User: The target is sporulation protein YqfC from a Bacillota bacterium.

Target sequence: MQRGVRFGKKLAEFLEIPQDIVLDLPRLTMVGNIEITLENHRGIIEYLPERIRLALPQGELMVSGEELVLVSLAQEEVVIRGCIKRLELA

Starting binder: SARLDRIIARWEVAKADLLDRGFVSSVTIERRPRRGSSDSDDDDDYEVVVVMVPTAGTFTLDLAELLNN

The predicted pose of the binder on its target:
Amino acid sequence: MQRGVRFGKKLAEFLEIPQDIVLDLPRLTMVGNIEITLENHRGIIEYLPERIRLALPQGELMVSGEELVLVSLAQEEVVIRGCIKRLELA
Amino acid sequence: SARLDRIIARWEVAKADLLDRGFVSSVTIERRPRRGSSDSDDDDDYEVVVVMVPTAGTFTLDLAELLNN
């Protein structure tokens, strides 16, 4: 896909990082039970106050809880806040 | 299968660390049949599922090593 190739090449050139390292390194950061950051996700599959599902390169992350909201969406990063009760990785 | 065993082994190390540091109250690591697969003994029809209950602190997981290989 032209967009995927241009995005990966552009980012790697800016950071001087090998493109295969930058493009497929999903990383999850959890802060207490109130905030999740997911880097290098593949999109949002489901978005409900009780459940947010995010695609990964191989699998998905499901966040279960209450009052869940997407509070930040950057090019390679999503931030979710709320009362987080469970994380499921599959 | 050796693939699933490697994934589970990596999660067992992460589970121990997360529990020891108090970041989670529980971590469950299971093999589960893939959605829509039959009752076969084929390991390719199975996936590893990990469920965590977070409590406190801040932690980061590099998922590439935990979800593939």

All structures and outcomes here are model predictions, untested by experiment. What does p.Trp11Tyr do to the binder?

Model: The mutant is predicted to bind much worse. Trp11, in the binder's first helix, rests against target Leu89. Tyrosine's smaller, more polar ring may cover that leucine less well, though the mutant has no reliable pose to confirm this.

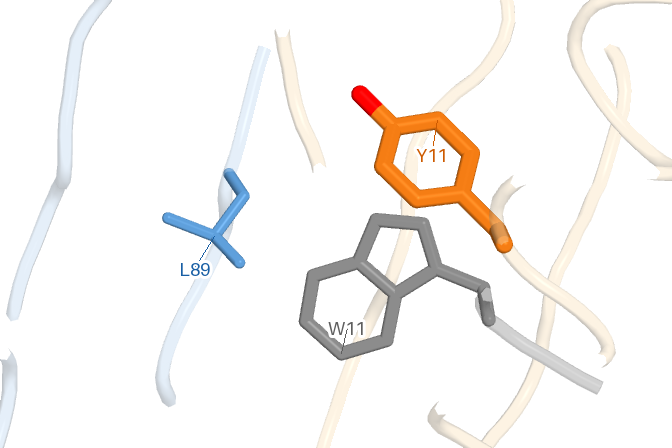
The p.Trp11Tyr site beside target Leu89, with the old side chain gray, the new one orange and target residues blue. Only one of the repeated predictions is pictured each time, with dashes for its possible hydrogen bonds; a bond that most other predictions lack is treated as absent in the text.

User: What about p.Ala56Glu with p.Leu67Lys?

Model: The pair is computed to be unfavorable. Binder Ala56, in a loop, only grazes target Gly32, while Leu67, in the second helix, grazes target Leu56 and Gln58. Both become charged, which could be costly near nonpolar surface, but the pose is uncertain and neither can be blamed individually.

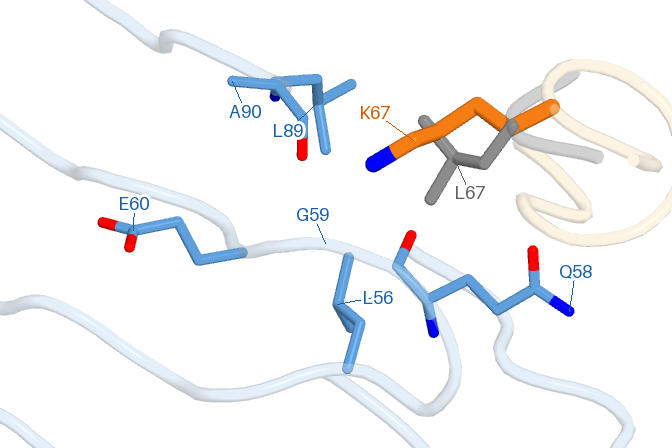
The p.Leu67Lys site, overlaid on the earlier pose, near target Leu56, Gln58 and Leu89.

User: And p.Ala64Val?

Model: Predicted binding is much worse. Ala64, in the binder's second helix, lightly brushes target Leu25 and Pro26. No dependable pose emerges, but branched valine may need more room than this spot offers, and it suits helices less well.

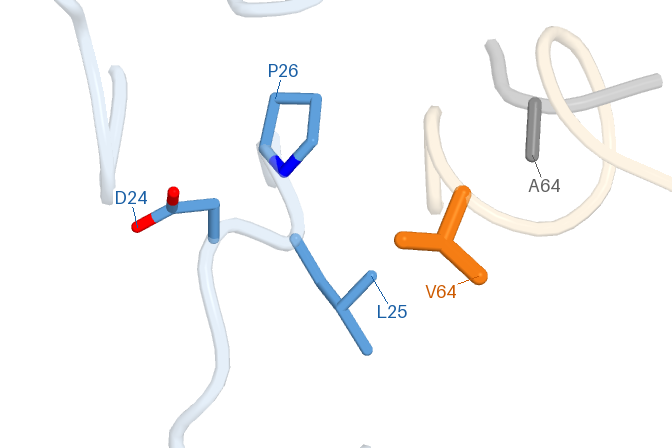
The p.Ala64Val site beside target Asp24, Leu25 and Pro26.

User: How does p.Asp62Tyr fare with p.Leu63Glu?

Model: Together they are computed to be strongly unfavorable, leaving the binder's placement unclear. Asp62, on its third strand, forms a salt bridge with target Arg27. Leu63, in the second helix, makes a backbone hydrogen bond to target Pro26 and nestles among Pro26, Leu28, Leu56 and Leu89. Losing the charge pair or burying a carboxylate could each hurt.

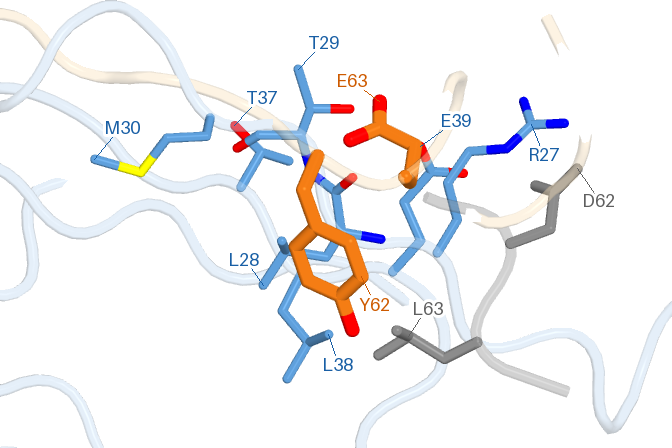
The p.Asp62Tyr and p.Leu63Glu sites, overlaid on the earlier pose, near target Arg27, Leu28 and Leu38.

User: What happens with p.Leu61Lys?

Model: This mutant is predicted to bind far worse and has no trustworthy pose. Leu61, on the binder's third strand, hydrogen-bonds to target Leu28 through its backbone. Lysine could make the same bond, so that contact does not explain the loss.

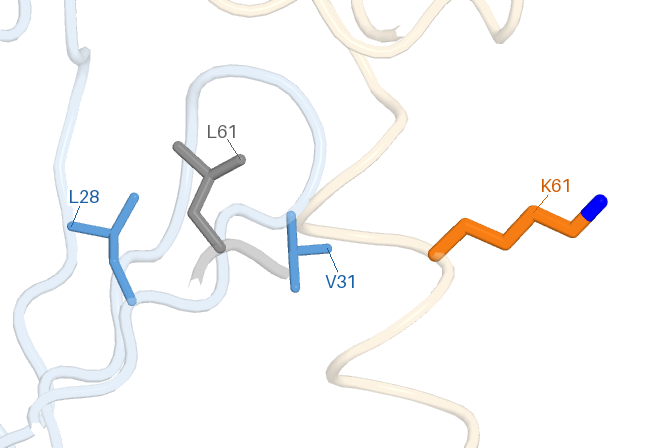
The p.Leu61Lys site, overlaid on the earlier pose, near target Leu28 and Val31.

User: And p.Leu61Trp at the same position?

Model: It too is computed to be very unfavorable, with the pose unresolved. Since both charge and aromatic bulk fare poorly, a moderately sized nonpolar side chain may be needed to keep this strand aligned with target Leu28.

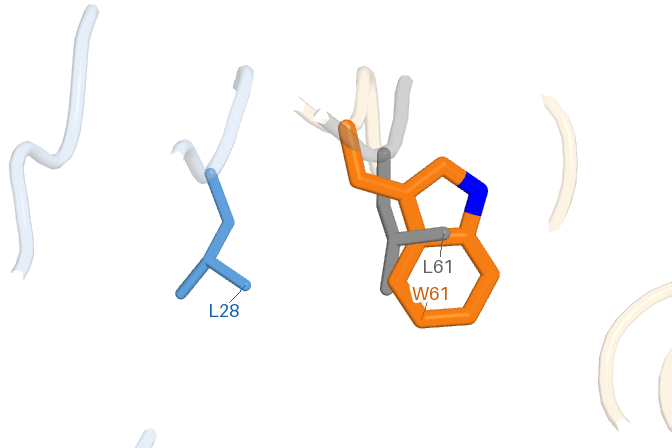
The p.Leu61Trp site, overlaid on the earlier pose, near target Leu28.

User: What does p.Val51Tyr do?

Model: The mutant is predicted to bind much worse. Val51, on the binder's second strand, lies against target Arg86 and Glu88. Compact valine suits strands, and tyrosine might crowd these long side chains, although its position cannot be established.

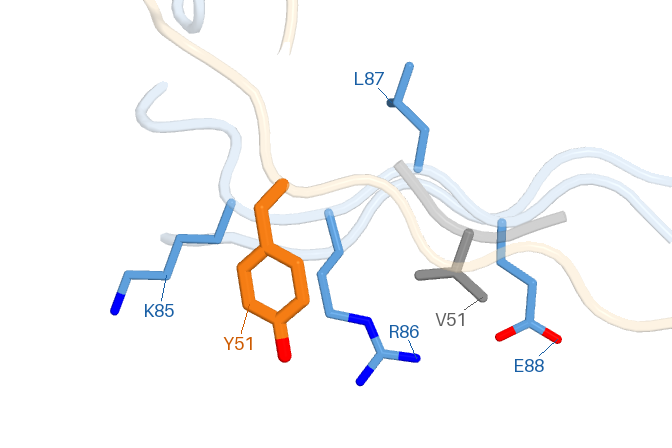
The p.Val51Tyr site, overlaid on the earlier pose, near target Arg86 and Glu88.

User: How about p.Val50Lys?

Model: That substitution is computed to be unfavorable. Binder Val50 joins the second strand to target Leu89 by a backbone hydrogen bond. The mutant's arrangement is uncertain, but lysine's charge and weaker strand preference could disturb that pairing.

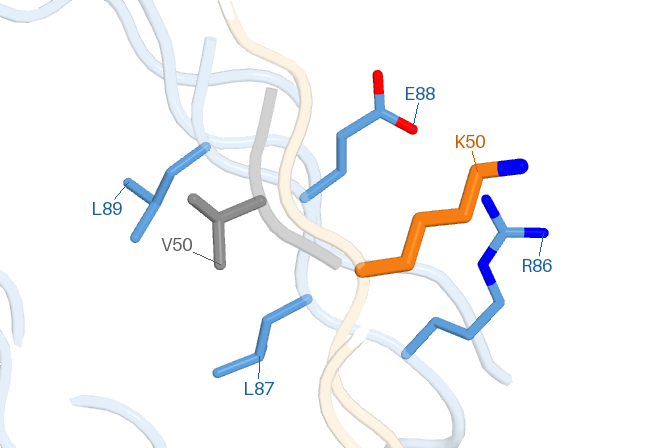
The p.Val50Lys site, overlaid on the earlier pose, near target Leu87 and Leu89.

User: What is the effect of p.Arg32Asn?

Model: Binding is predicted to be worse, without a convincing pose. Arg32, on the binder's first strand, forms a salt bridge with target Glu88. Short, neutral asparagine cannot supply that charge pairing, which probably accounts for the decline.

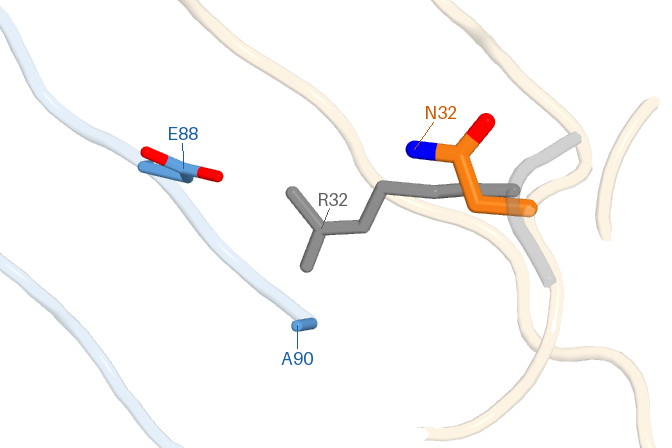
The p.Arg32Asn site near target Glu88 and Ala90.

User: And p.Leu63Ile by itself?

Model: It is computed to be unfavorable. Isoleucine is just as nonpolar but branches closer to the backbone, so it may fit less well among target Pro26, Leu28, Leu56 and Leu89. Shape seems to matter, though the new contacts are undetermined.

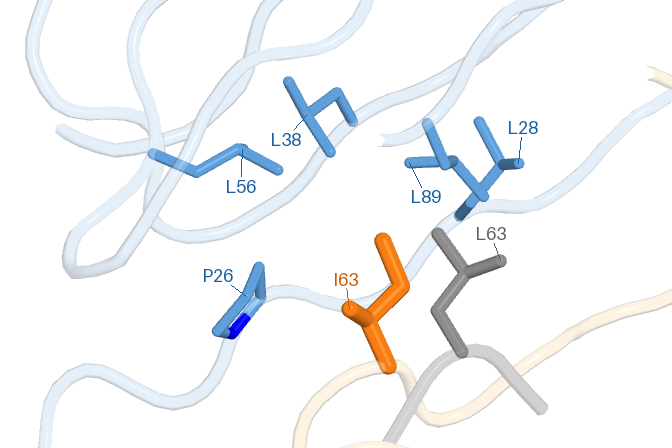
The p.Leu63Ile site among target Pro26, Leu28, Leu38, Leu56 and Leu89.

User: What about p.Met52Tyr with p.Asn68Leu?

Model: This mutant is predicted to bind far worse. Met52, on the binder's second strand, meets target Leu87 through both packing and a backbone hydrogen bond; Asn68, near the binder's end, touches target Gln58. A rigid ring might not fit where flexible methionine does, but the pose is unreliable and the two effects cannot be separated.

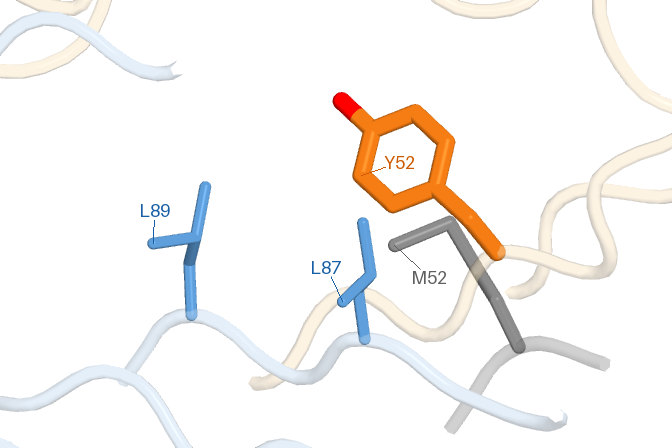
The p.Met52Tyr site beside target Leu87 and Leu89.

User: How does p.Arg32Gln combine with p.Leu63Ile?

Model: The combination is computed to be highly unfavorable, and the binder finds no clear placement. The drop exceeds that of p.Leu63Ile alone, suggesting an added cost from glutamine. Like asparagine, it lacks the charge to pair with target Glu88.

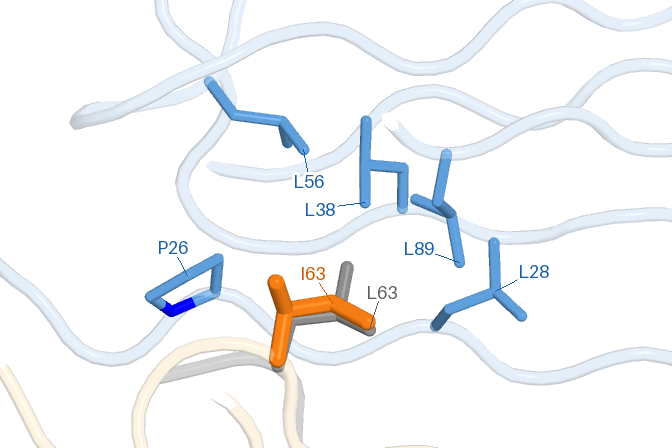
The p.Leu63Ile site, overlaid on the earlier pose, among target Pro26, Leu28, Leu56 and Leu89.

User: What comes of p.Val49Tyr?

Model: Much worse binding is predicted. Val49, on the binder's second strand, sits against target Glu88 and Ala90. As at position 51, tyrosine may be too bulky, although no firm pose shows a clash.

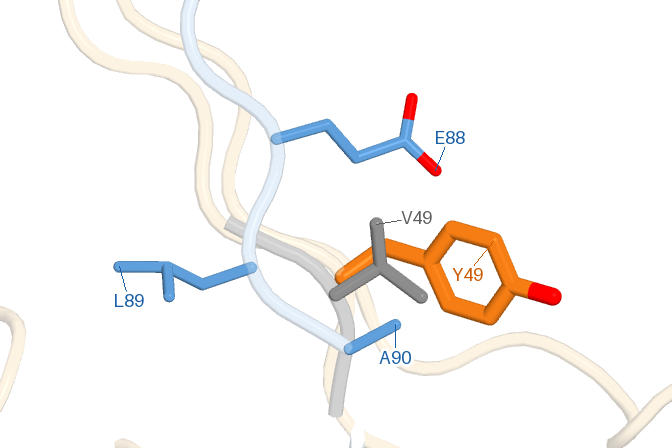
The p.Val49Tyr site, overlaid on the earlier pose, near target Glu88, Leu89 and Ala90.

User: And p.Val53Glu?

Model: The mutant is predicted to bind better and replaces the starting binder as the best design so far. Val53, on the second strand, hardly reaches target Lys85 and Arg86. Glutamate is longer and negatively charged, and its new salt bridge with Arg86 likely explains the gain.

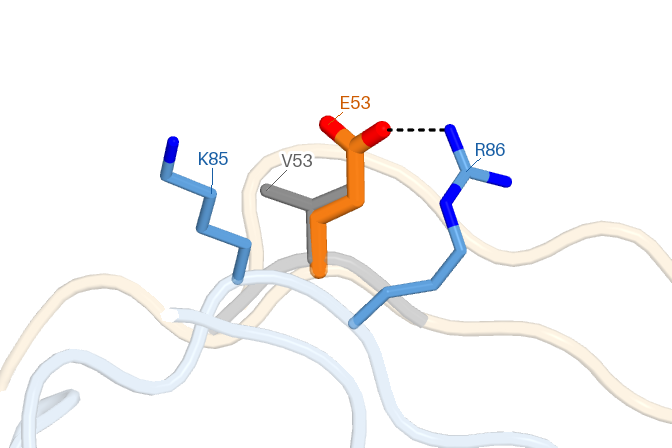
The p.Val53Glu site beside target Lys85 and Arg86.

User: What does adding p.Leu67Met do?

Model: It is computed to be favorable, so it joins Glu53 in the best design so far. Where leucine only skims target Leu56 and Gln58, methionine settles against both. Its flexible, unbranched chain probably helps it reach them, without the charge that lysine brings to this position.

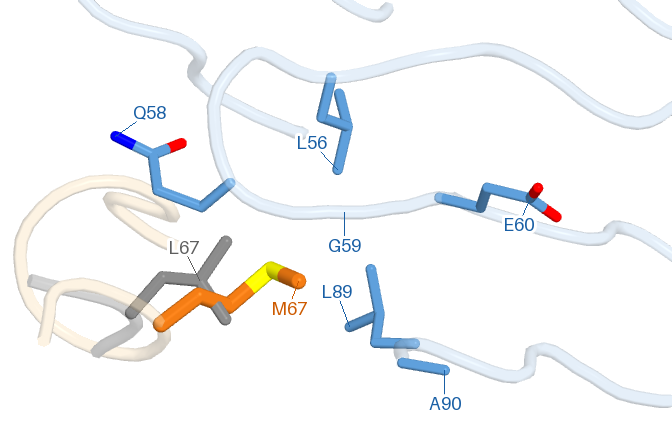
The p.Leu67Met site near target Leu56, Gln58 and Leu89.

User: What about adding p.Ala64Gly and p.Asn68Ser?

Model: This mutant is predicted to bind better than the best design so far, and both substitutions are kept. In the preceding design, binder Ala64 rests against target Leu25 and Pro26; Gly64 instead makes a backbone hydrogen bond to Pro26. Asn68 has only marginal contact with target Gln58 by now, and Ser68 has no consistent partner. Binder Leu63 also loses contact with target Leu56. Glycine may allow a closer backbone approach, consistent with valine's poor showing, but neither substitution is assessed alone.

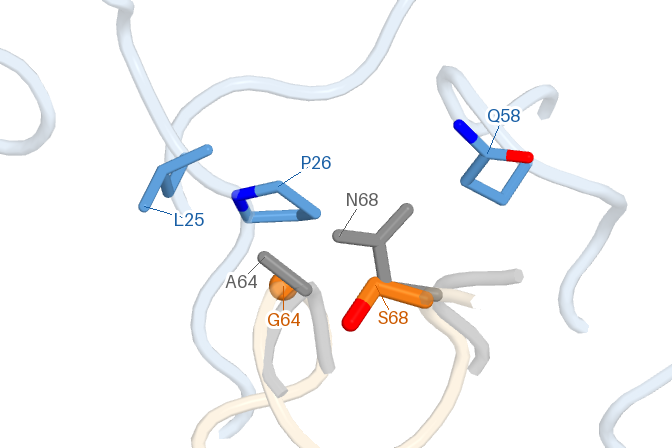
The p.Ala64Gly and p.Asn68Ser sites with target Leu25, Pro26 and Gln58.

User: Which design is best overall?

Model: The one carrying p.Val53Glu, p.Ala64Gly, p.Leu67Met and p.Asn68Ser. It is predicted to bind far better than the starting binder, with a confidently modelled interface.

Final sequence: SARLDRIIARWEVAKADLLDRGFVSSVTIERRPRRGSSDSDDDDDYEVVVVMEPTAGTFTLDLGELMSN

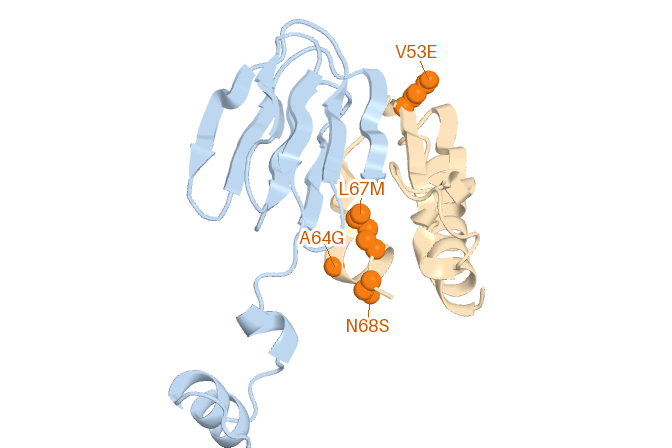
The final complex, with the target pale blue, the binder pale orange and side chains that differ from the start as orange spheres.

User: What does this target want from a binder?

Model: The predictions favor backbone pairing along two target strands. Binder Val50 and Met52 bond to target Leu89 and Leu87, while binder Phe59 and Leu61 bond to target Met30 and Leu28. Binder Gly57 and Leu63 extend this pairing to target Gly32 and Pro26.

Nonpolar side chains appear to support it: binder Trp11 against target Leu89, Met52 against Leu87, Phe59 against Met30, Leu63 among Pro26, Leu28 and Leu89, and Met67 against Leu56, Gln58 and Leu89. Complementary charges are favored too, with binder Arg32 facing target Glu88 and binder Glu53 facing target Arg86. Binder position 64 seems best kept very small.

The predictions argue against tyrosine at binder positions 11, 49 and 51, lysine at 50 and 61, tryptophan at 61, isoleucine at 63, valine at 64, and removing the positive charge at 32.